Q: The target is a DUF1659 domain-containing protein from Bacillota: MKTVEKVKLKVSFTINDGEKNVNKSKTYSSINSSASDENLKKAGDAVLTLIEGNNKNVYRIEEAILD

The starting antibody Fv, numbered sequentially along each chain, is: VH: QVQLVQSGAEVKKPGASVKLSCKASGFIFEMFEYSWVRQAPGQGLEWMGEILALAGIKNYAQKFQGRVTITADTSTSTAYMELSSLRSEDTAVYYCARTDLIRRRRRRVYVRYTFQSWGQGTLVTVSS VL: DIQMTQSPSSLSASVGDKVTITCHASQGTSNTLAWYQQKPGKAPKPLIYADDRLQSGVPSRFSGGGSGADYTLTISSLQPEDFATYYCQQHDDDSYTFGQGTKVEIK

Structure prediction before any mutation:
Amino acid sequence: MKTVEKVKLKVSFTINDGEKNVNKSKTYSSINSSASDENLKKAGDAVLTLIEGNNKNVYRIEEAILD
Amino acid sequence: QVQLVQSGAEVKKPGASVKLSCKASGFIFEMFEYSWVRQAPGQGLEWMGEILALAGIKNYAQKFQGRVTITADTSTSTAYMELSSLRSEDTAVYYCARTDLIRRRRRRVYVRYTFQSWGQGTLVTVSS
Amino acid sequence: DIQMTQSPSSLSASVGDKVTITCHASQGTSNTLAWYQQKPGKAPKPLIYADDRLQSGVPSRFSGGGSGADYTLTISSLQPEDFATYYCQQHDDDSYTFGQGTKVEIK
Repeated sequence: MKTVEKVKLKVSFTINDGEKNVNKSKTYSSINSSASDENLKKAGDAVLTLIEGNNKNVYRIEEAILD
Repeated sequence: QVQLVQSGAEVKKPGASVKLSCKASGFIFEMFEYSWVRQAPGQGLEWMGEILALAGIKNYAQKFQGRVTITADTSTSTAYMELSSLRSEDTAVYYCARTDLIRRRRRRVYVRYTFQSWGQGTLVTVSS
Repeated sequence: DIQMTQSPSSLSASVGDKVTITCHASQGTSNTLAWYQQKPGKAPKPLIYADDRLQSGVPSRFSGGGSGADYTLTISSLQPEDFATYYCQQHDDDSYTFGQGTKVEIK
């Protein structure tokens, strides 16, 4: 069983920095630990609409205690 | 023209709270991130936190976690910052700033993570 | 949790001098380092983004350099309007961190 203590939203993407493709990410750490995957995906997709790039992904990151 | 116009100066006593506003114009408000950065007299710049207006998602600097609340109202194109439990060391000029995550130049895209547009600053004085 | 250490904290220079300001990050960065200029009573003005990219409208005498954990801002020939305080800044995962600032004064 697990108790989720901390949730983060991370988005990742690949951009061209003028020379080559570069992998980048951005994380939001002030997330309600009860946030659903659906709402996190919507929020992550909103961030990604602001970014012109490819290889776009949305991550839920959890810290949880295992019993 | 891109503008961030902040609310006026505040004088507060220790233990009080302050809520500052930052009205945006000249662009689509919800498409950007907004940060609050403060500067005590004679001191450097200190990032407090940010909000992505479109989704209401936030990051707070560890130092201010628990005392700072950043919000956005898309209907009025306004970002807010509230700092509670004020102390004399919270005396500072508080800036709002817009982050442009993407810079497109010709066929290039850059991720900037920089504060491109700044409000005029709001002086908050906390005195006993 | 990255710490940004600028040096020097202040310097005195004459018009025409070459000025170099350094910024050390406690951990390596991911091409997100920026530089700002601030004059008294005014908000900071962005100069450099992505380590070495010049903001539009910033004179070419300003340049950014460095990589990994050590970065520089160079002013090749100081002008009267360049006397100001300069800050480095980076983004790390979920936060922004500024250096302590470097004040450039008239000698």

A: All structures and binding changes discussed here are computational predictions, not experimental observations.

Q: What happens with heavy Glu33 to Thr, heavy Leu52 to Ile and light Ser30 to Asp?

A: This variant scores far below the start, which remains the working design. Originally, heavy Glu33 forms a salt bridge with target Lys26 and a hydrogen bond with target Tyr28, heavy Leu52 rests against target Val47, and the light Ser30 backbone bonds to target Lys24. The variant cannot be placed reliably on the target, so losing the Glu33 charge is only a plausible cause.

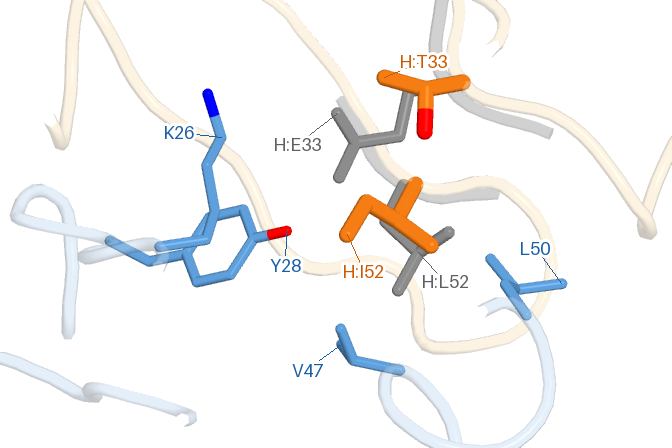
Heavy Leu52 to Ile and Glu33 to Thr, with old side chains gray, new ones orange, and target Lys26, Tyr28 and Val47 blue. Only one of the repeated predictions is pictured each time, with dashes for its possible hydrogen bonds; the text goes by what most predictions agree on, which may be fewer bonds.

Q: And heavy Ile57 to Lys, light Ser30 to Arg and light Asp93 to Glu?

A: They come out far behind in the prediction, with no dependable binding geometry. Heavy Ile57 sits against target Tyr28, Ile31 and Ala43, while light Asp93 hydrogen-bonds to target Thr27. A charged lysine probably suits that hydrophobic patch poorly, though its effect is not isolated.

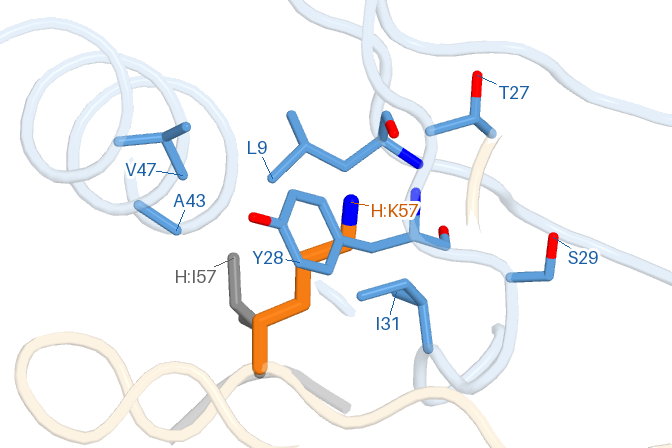
Heavy Ile57 to Lys, overlaid on the earlier pose beside target Tyr28, Ile31 and Ala43.

Q: What about heavy Ile102 to Gln?

A: It comes out ahead in the prediction and joins the working design. In CDR-H3, isoleucine touches target Ile51. Glutamine keeps that contact and also reaches target Glu52, hydrogen-bonding to its backbone. The added polar contact seems to outweigh a bond lost between heavy Tyr113 and the target Ser25 backbone.

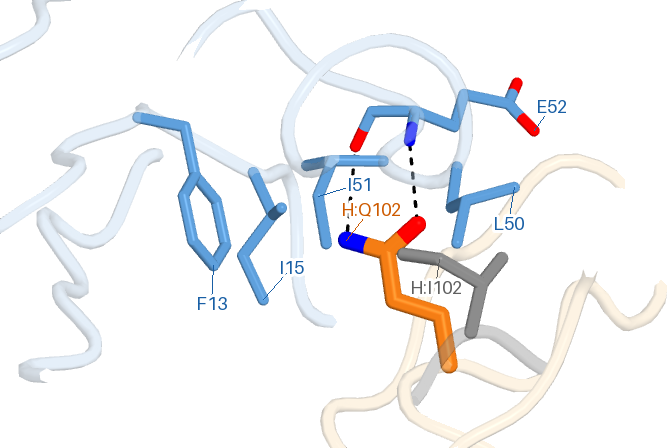
Heavy Ile102 to Gln, with target Ile51 and Glu52.

Q: How does heavy Arg104 to Lys fare?

A: It scores about level with the working design, so arginine stays. Both residues form a salt bridge with target Glu52, suggesting that either positive group serves.

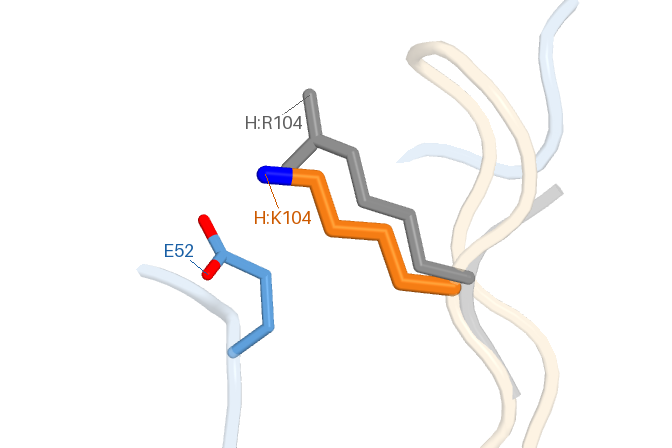
Heavy Arg104 to Lys, with target Glu52.

Q: What of heavy Ala55 to Pro, Asn59 to Asp and Arg108 to Lys?

A: The variant falls far behind in the prediction. Proline adds target Ala46 to the existing Ala43 contact, and lysine still meets target Gly18. Heavy Asn59 bonds to the backbone of target Thr27 and Ser29, whereas aspartate, lacking a side-chain hydrogen-bond donor, bonds to target Ser29 and Ser30. Despite gains elsewhere, heavy Met31, Leu54 and Ile57 lose hydrophobic contacts, which may reflect a poorer fit around CDR-H2.

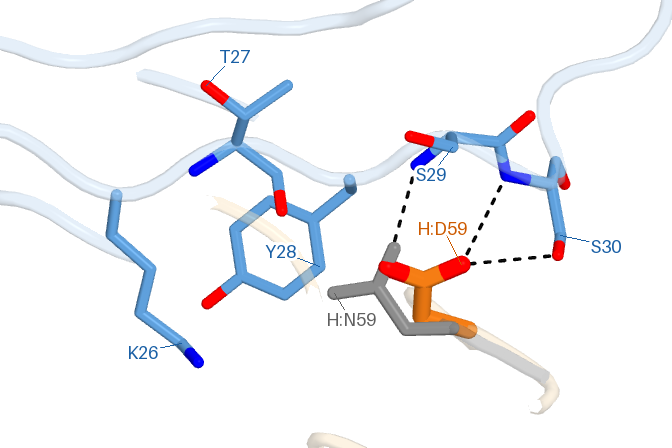
Heavy Asn59 to Asp, with target Thr27, Tyr28, Ser29 and Ser30.

Q: And heavy Met31 to Tyr, Lys58 to His and Arg104 to Gln?

A: Together they score below the working design. Tyrosine touches target Leu50 as methionine does. Histidine lacks the backbone hydrogen bond that lysine makes with target Ser30, and neutral glutamine gives up the salt bridge to target Glu52. Either loss could matter.

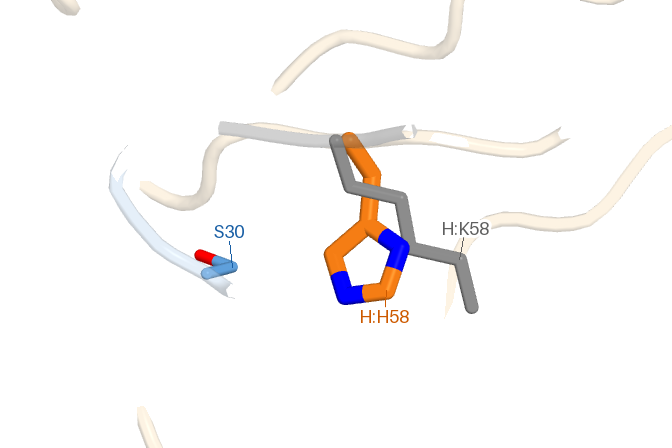
Heavy Lys58 to His, with target Ser30.

Q: What does light Ser30 to Leu do?

A: The prediction is essentially unchanged, and serine stays. Leucine has no stable target contact, so this position's backbone bond to target Lys24 appears dispensable.

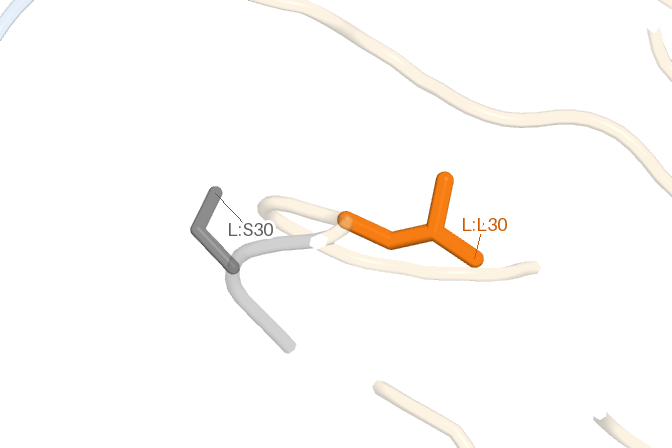
Light Ser30 to Leu, with the old binder overlaid on the new pose and no target residue near enough to draw.

Q: And light Ser30 to Ala?

A: It also scores about even and is not kept. The bond to target Lys24 survives, as it uses the backbone and needs no serine hydroxyl.

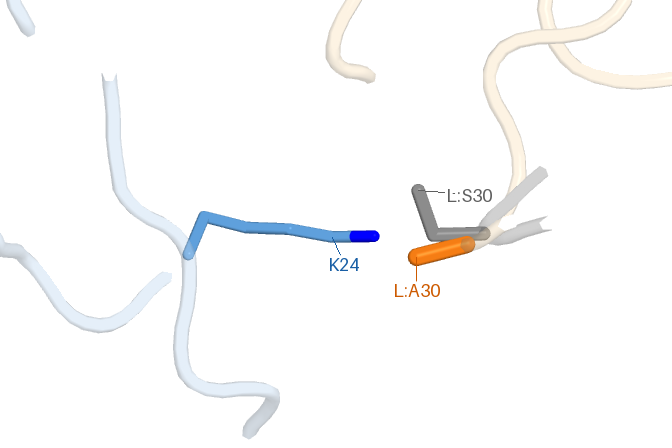
Light Ser30 to Ala, with target Lys24.

Q: What about heavy Ile57 to Leu, Val111 to Ala and Tyr113 to Trp?

A: This variant scores above the working design, and all three replacements carry forward. Leucine keeps target Tyr28 and trades target Ile31 for Leu9 and Ala43, while heavy Leu52 also reaches that tyrosine. Alanine meets target Lys24 as valine does. Tryptophan only grazes target Phe13, Ser25 and Lys26, whereas tyrosine lies against Lys26. Leucine's different branching may fit the hydrophobic patch better, but the credit belongs to the set.

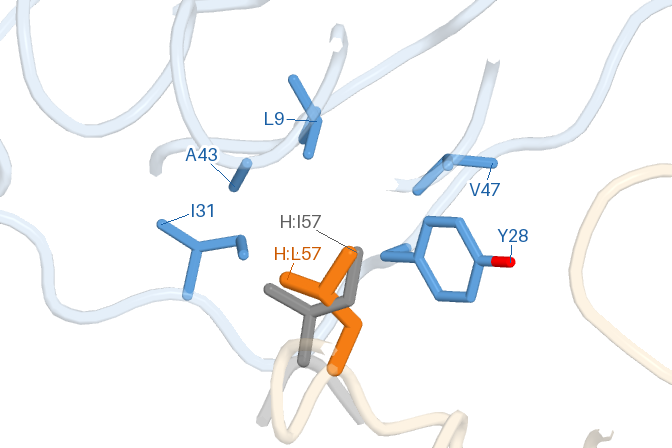
Heavy Ile57 to Leu, with target Leu9, Tyr28, Ile31 and Ala43.

Q: How does heavy Met31 to Trp compare?

A: It comes out roughly level, so methionine remains. Both lean on target Leu50, and the larger ring finds no additional partner.

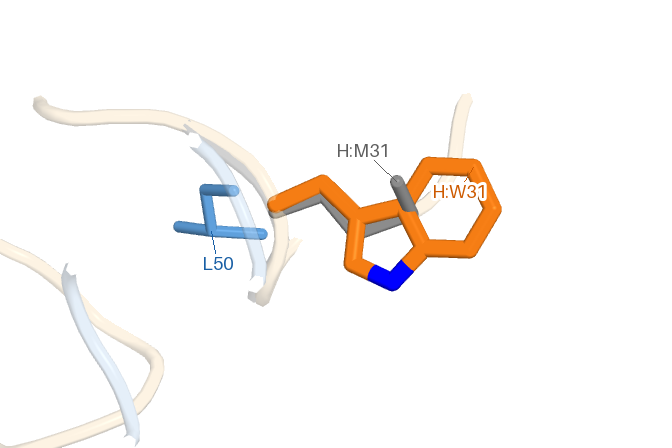
Heavy Met31 to Trp, with target Leu50.

Q: And heavy Leu57 to Phe, Tyr110 to Phe and Trp113 to Glu?

A: The prediction puts them behind. Heavy Phe57 adds target Ile31 and Val47, heavy Phe110 keeps target Asp17, and heavy Glu113 makes no lasting contact. However, light His91, Asp93 and Asp94 lose hydrogen bonds to target Lys26, Thr27 and Ser29, and heavy Arg112 approaches the like-charged Lys26. These polar costs may exceed the benefit of extra packing.

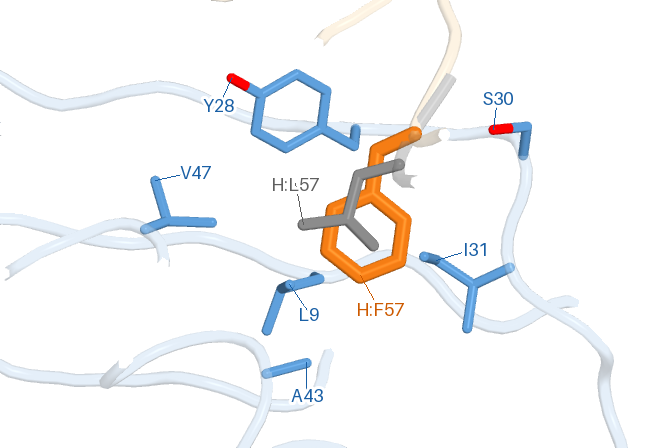
Heavy Leu57 to Phe, with target Leu9, Tyr28, Ile31, Ala43 and Val47.

Q: What comes of light Asp94 to Glu?

A: It roughly ties with the working design and is not adopted. The longer side chain still touches target Thr27 but exchanges a hydrogen bond to target Ser29 for a salt bridge with target Lys8, apparently an even trade.

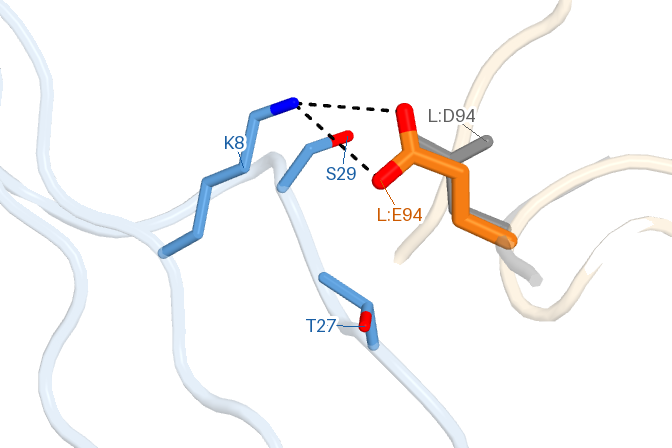
Light Asp94 to Glu, with target Lys8, Thr27 and Ser29.

Q: What about heavy Leu54 to Val, heavy Leu57 to Trp and light Tyr96 to Arg?

A: That combination scores far below the working design. Tryptophan covers more of the hydrophobic patch, but the shorter valine only skims the helix where heavy Leu54 meets target Ala46 and Leu50. Arginine puts a positive charge near target Lys26, which tyrosine merely brushes, and light His91 and Asp93 lose hydrogen bonds. Repulsion and looser helix packing may both contribute.

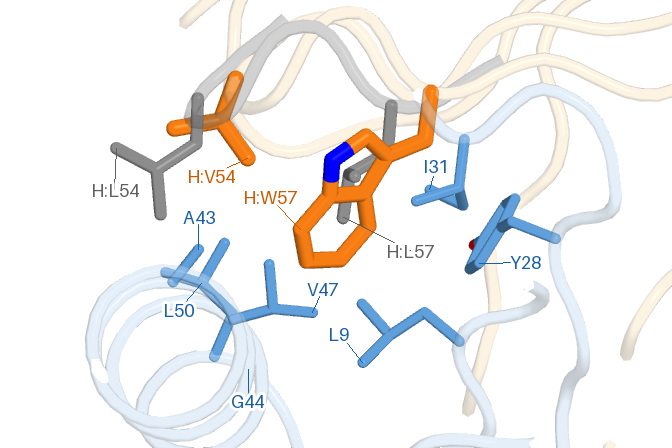
Heavy Leu57 to Trp and Leu54 to Val, with target Tyr28, Ile31, Val47 and Leu50.

Q: And heavy Val109 to Arg, heavy Trp113 to Tyr and light Ser30 to Glu?

A: They come out behind in the prediction. Heavy Val109 nestles against target Ile15 and Glu52 and pairs its backbone with target Asn16, while arginine makes only glancing contact. Tyrosine bonds to the target Ser25 backbone, and glutamate keeps the backbone bond to target Lys24. Losing the valine's contacts is a likely cause, although light Asp93 also loses a bond to the target Thr27 backbone.

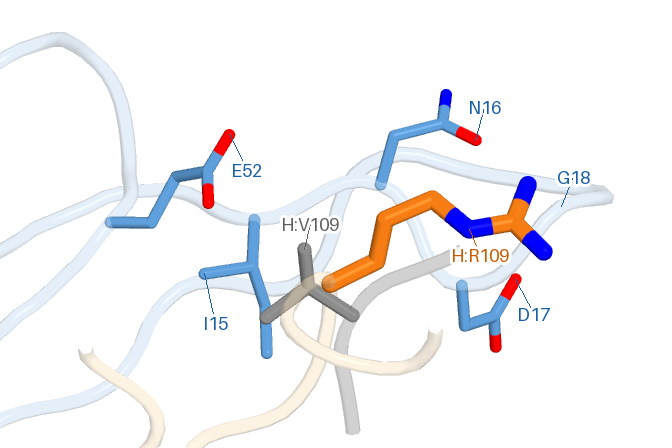
Heavy Val109 to Arg, with target Ile15, Asn16, Asp17 and Glu52.

Q: How about heavy Leu57 to Tyr, heavy Arg108 to Phe and light Asn31 to His?

A: This variant lands far behind in the prediction. Tyrosine adds target Ile31, and phenylalanine keeps target Asp17 and Gly18. Histidine bonds to target Asp17, whereas asparagine hardly reaches target Lys24. Heavy Leu52 loses target Val47, and light Asp93 again loses a bond to the target Thr27 backbone. These contacts do not clearly explain so large a drop.

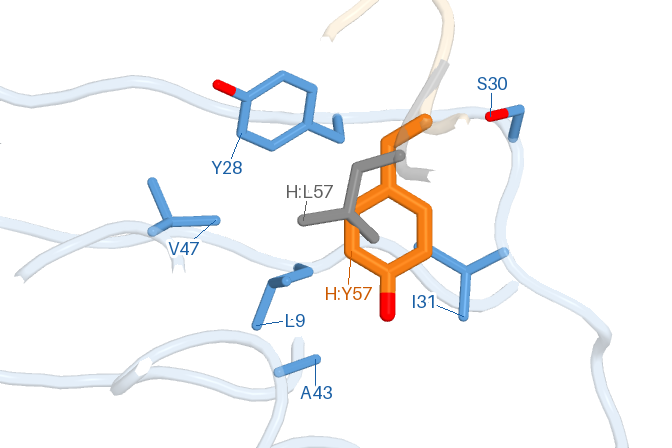
Heavy Leu57 to Tyr, with target Leu9, Tyr28, Ile31 and Ala43.

Q: Which design is best overall?

A: The one carrying heavy Ile57 to Leu, Ile102 to Gln, Val111 to Ala and Tyr113 to Trp. It scores far above the start, with a confidently predicted interface: VH: QVQLVQSGAEVKKPGASVKLSCKASGFIFEMFEYSWVRQAPGQGLEWMGEILALAGLKNYAQKFQGRVTITADTSTSTAYMELSSLRSEDTAVYYCARTDLQRRRRRRVYARWTFQSWGQGTLVTVSS VL: DIQMTQSPSSLSASVGDKVTITCHASQGTSNTLAWYQQKPGKAPKPLIYADDRLQSGVPSRFSGGGSGADYTLTISSLQPEDFATYYCQQHDDDSYTFGQGTKVEIK

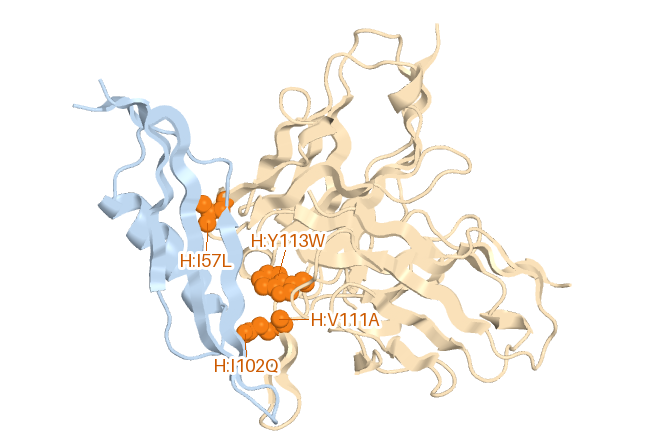
The whole final complex, with the target pale blue, the binder pale orange and side chains that differ from the start as orange spheres.

Q: What does this target want from a binder?

A: The predictions favor aliphatic side chains at heavy 52, 54 and 57, against target Leu9, Tyr28 and the helix from Ala43 to Leu50. Along the target strand, they favor keeping heavy Glu33 and Glu50 on Lys26, with hydrogen bonds from heavy Asn59 and light His91 and Asp93. Near target Glu52, they favor glutamine at heavy 102, a positive residue at heavy 104 and valine at heavy 109. Heavy 31 and light 30 and 94 tolerate the single replacements tried.

They disfavor lysine or aromatics at heavy 57, positive charge near target Lys26, and disrupted backbone pairing with target Asn16. Those cautions rest on combined replacements, so each residue's share remains uncertain.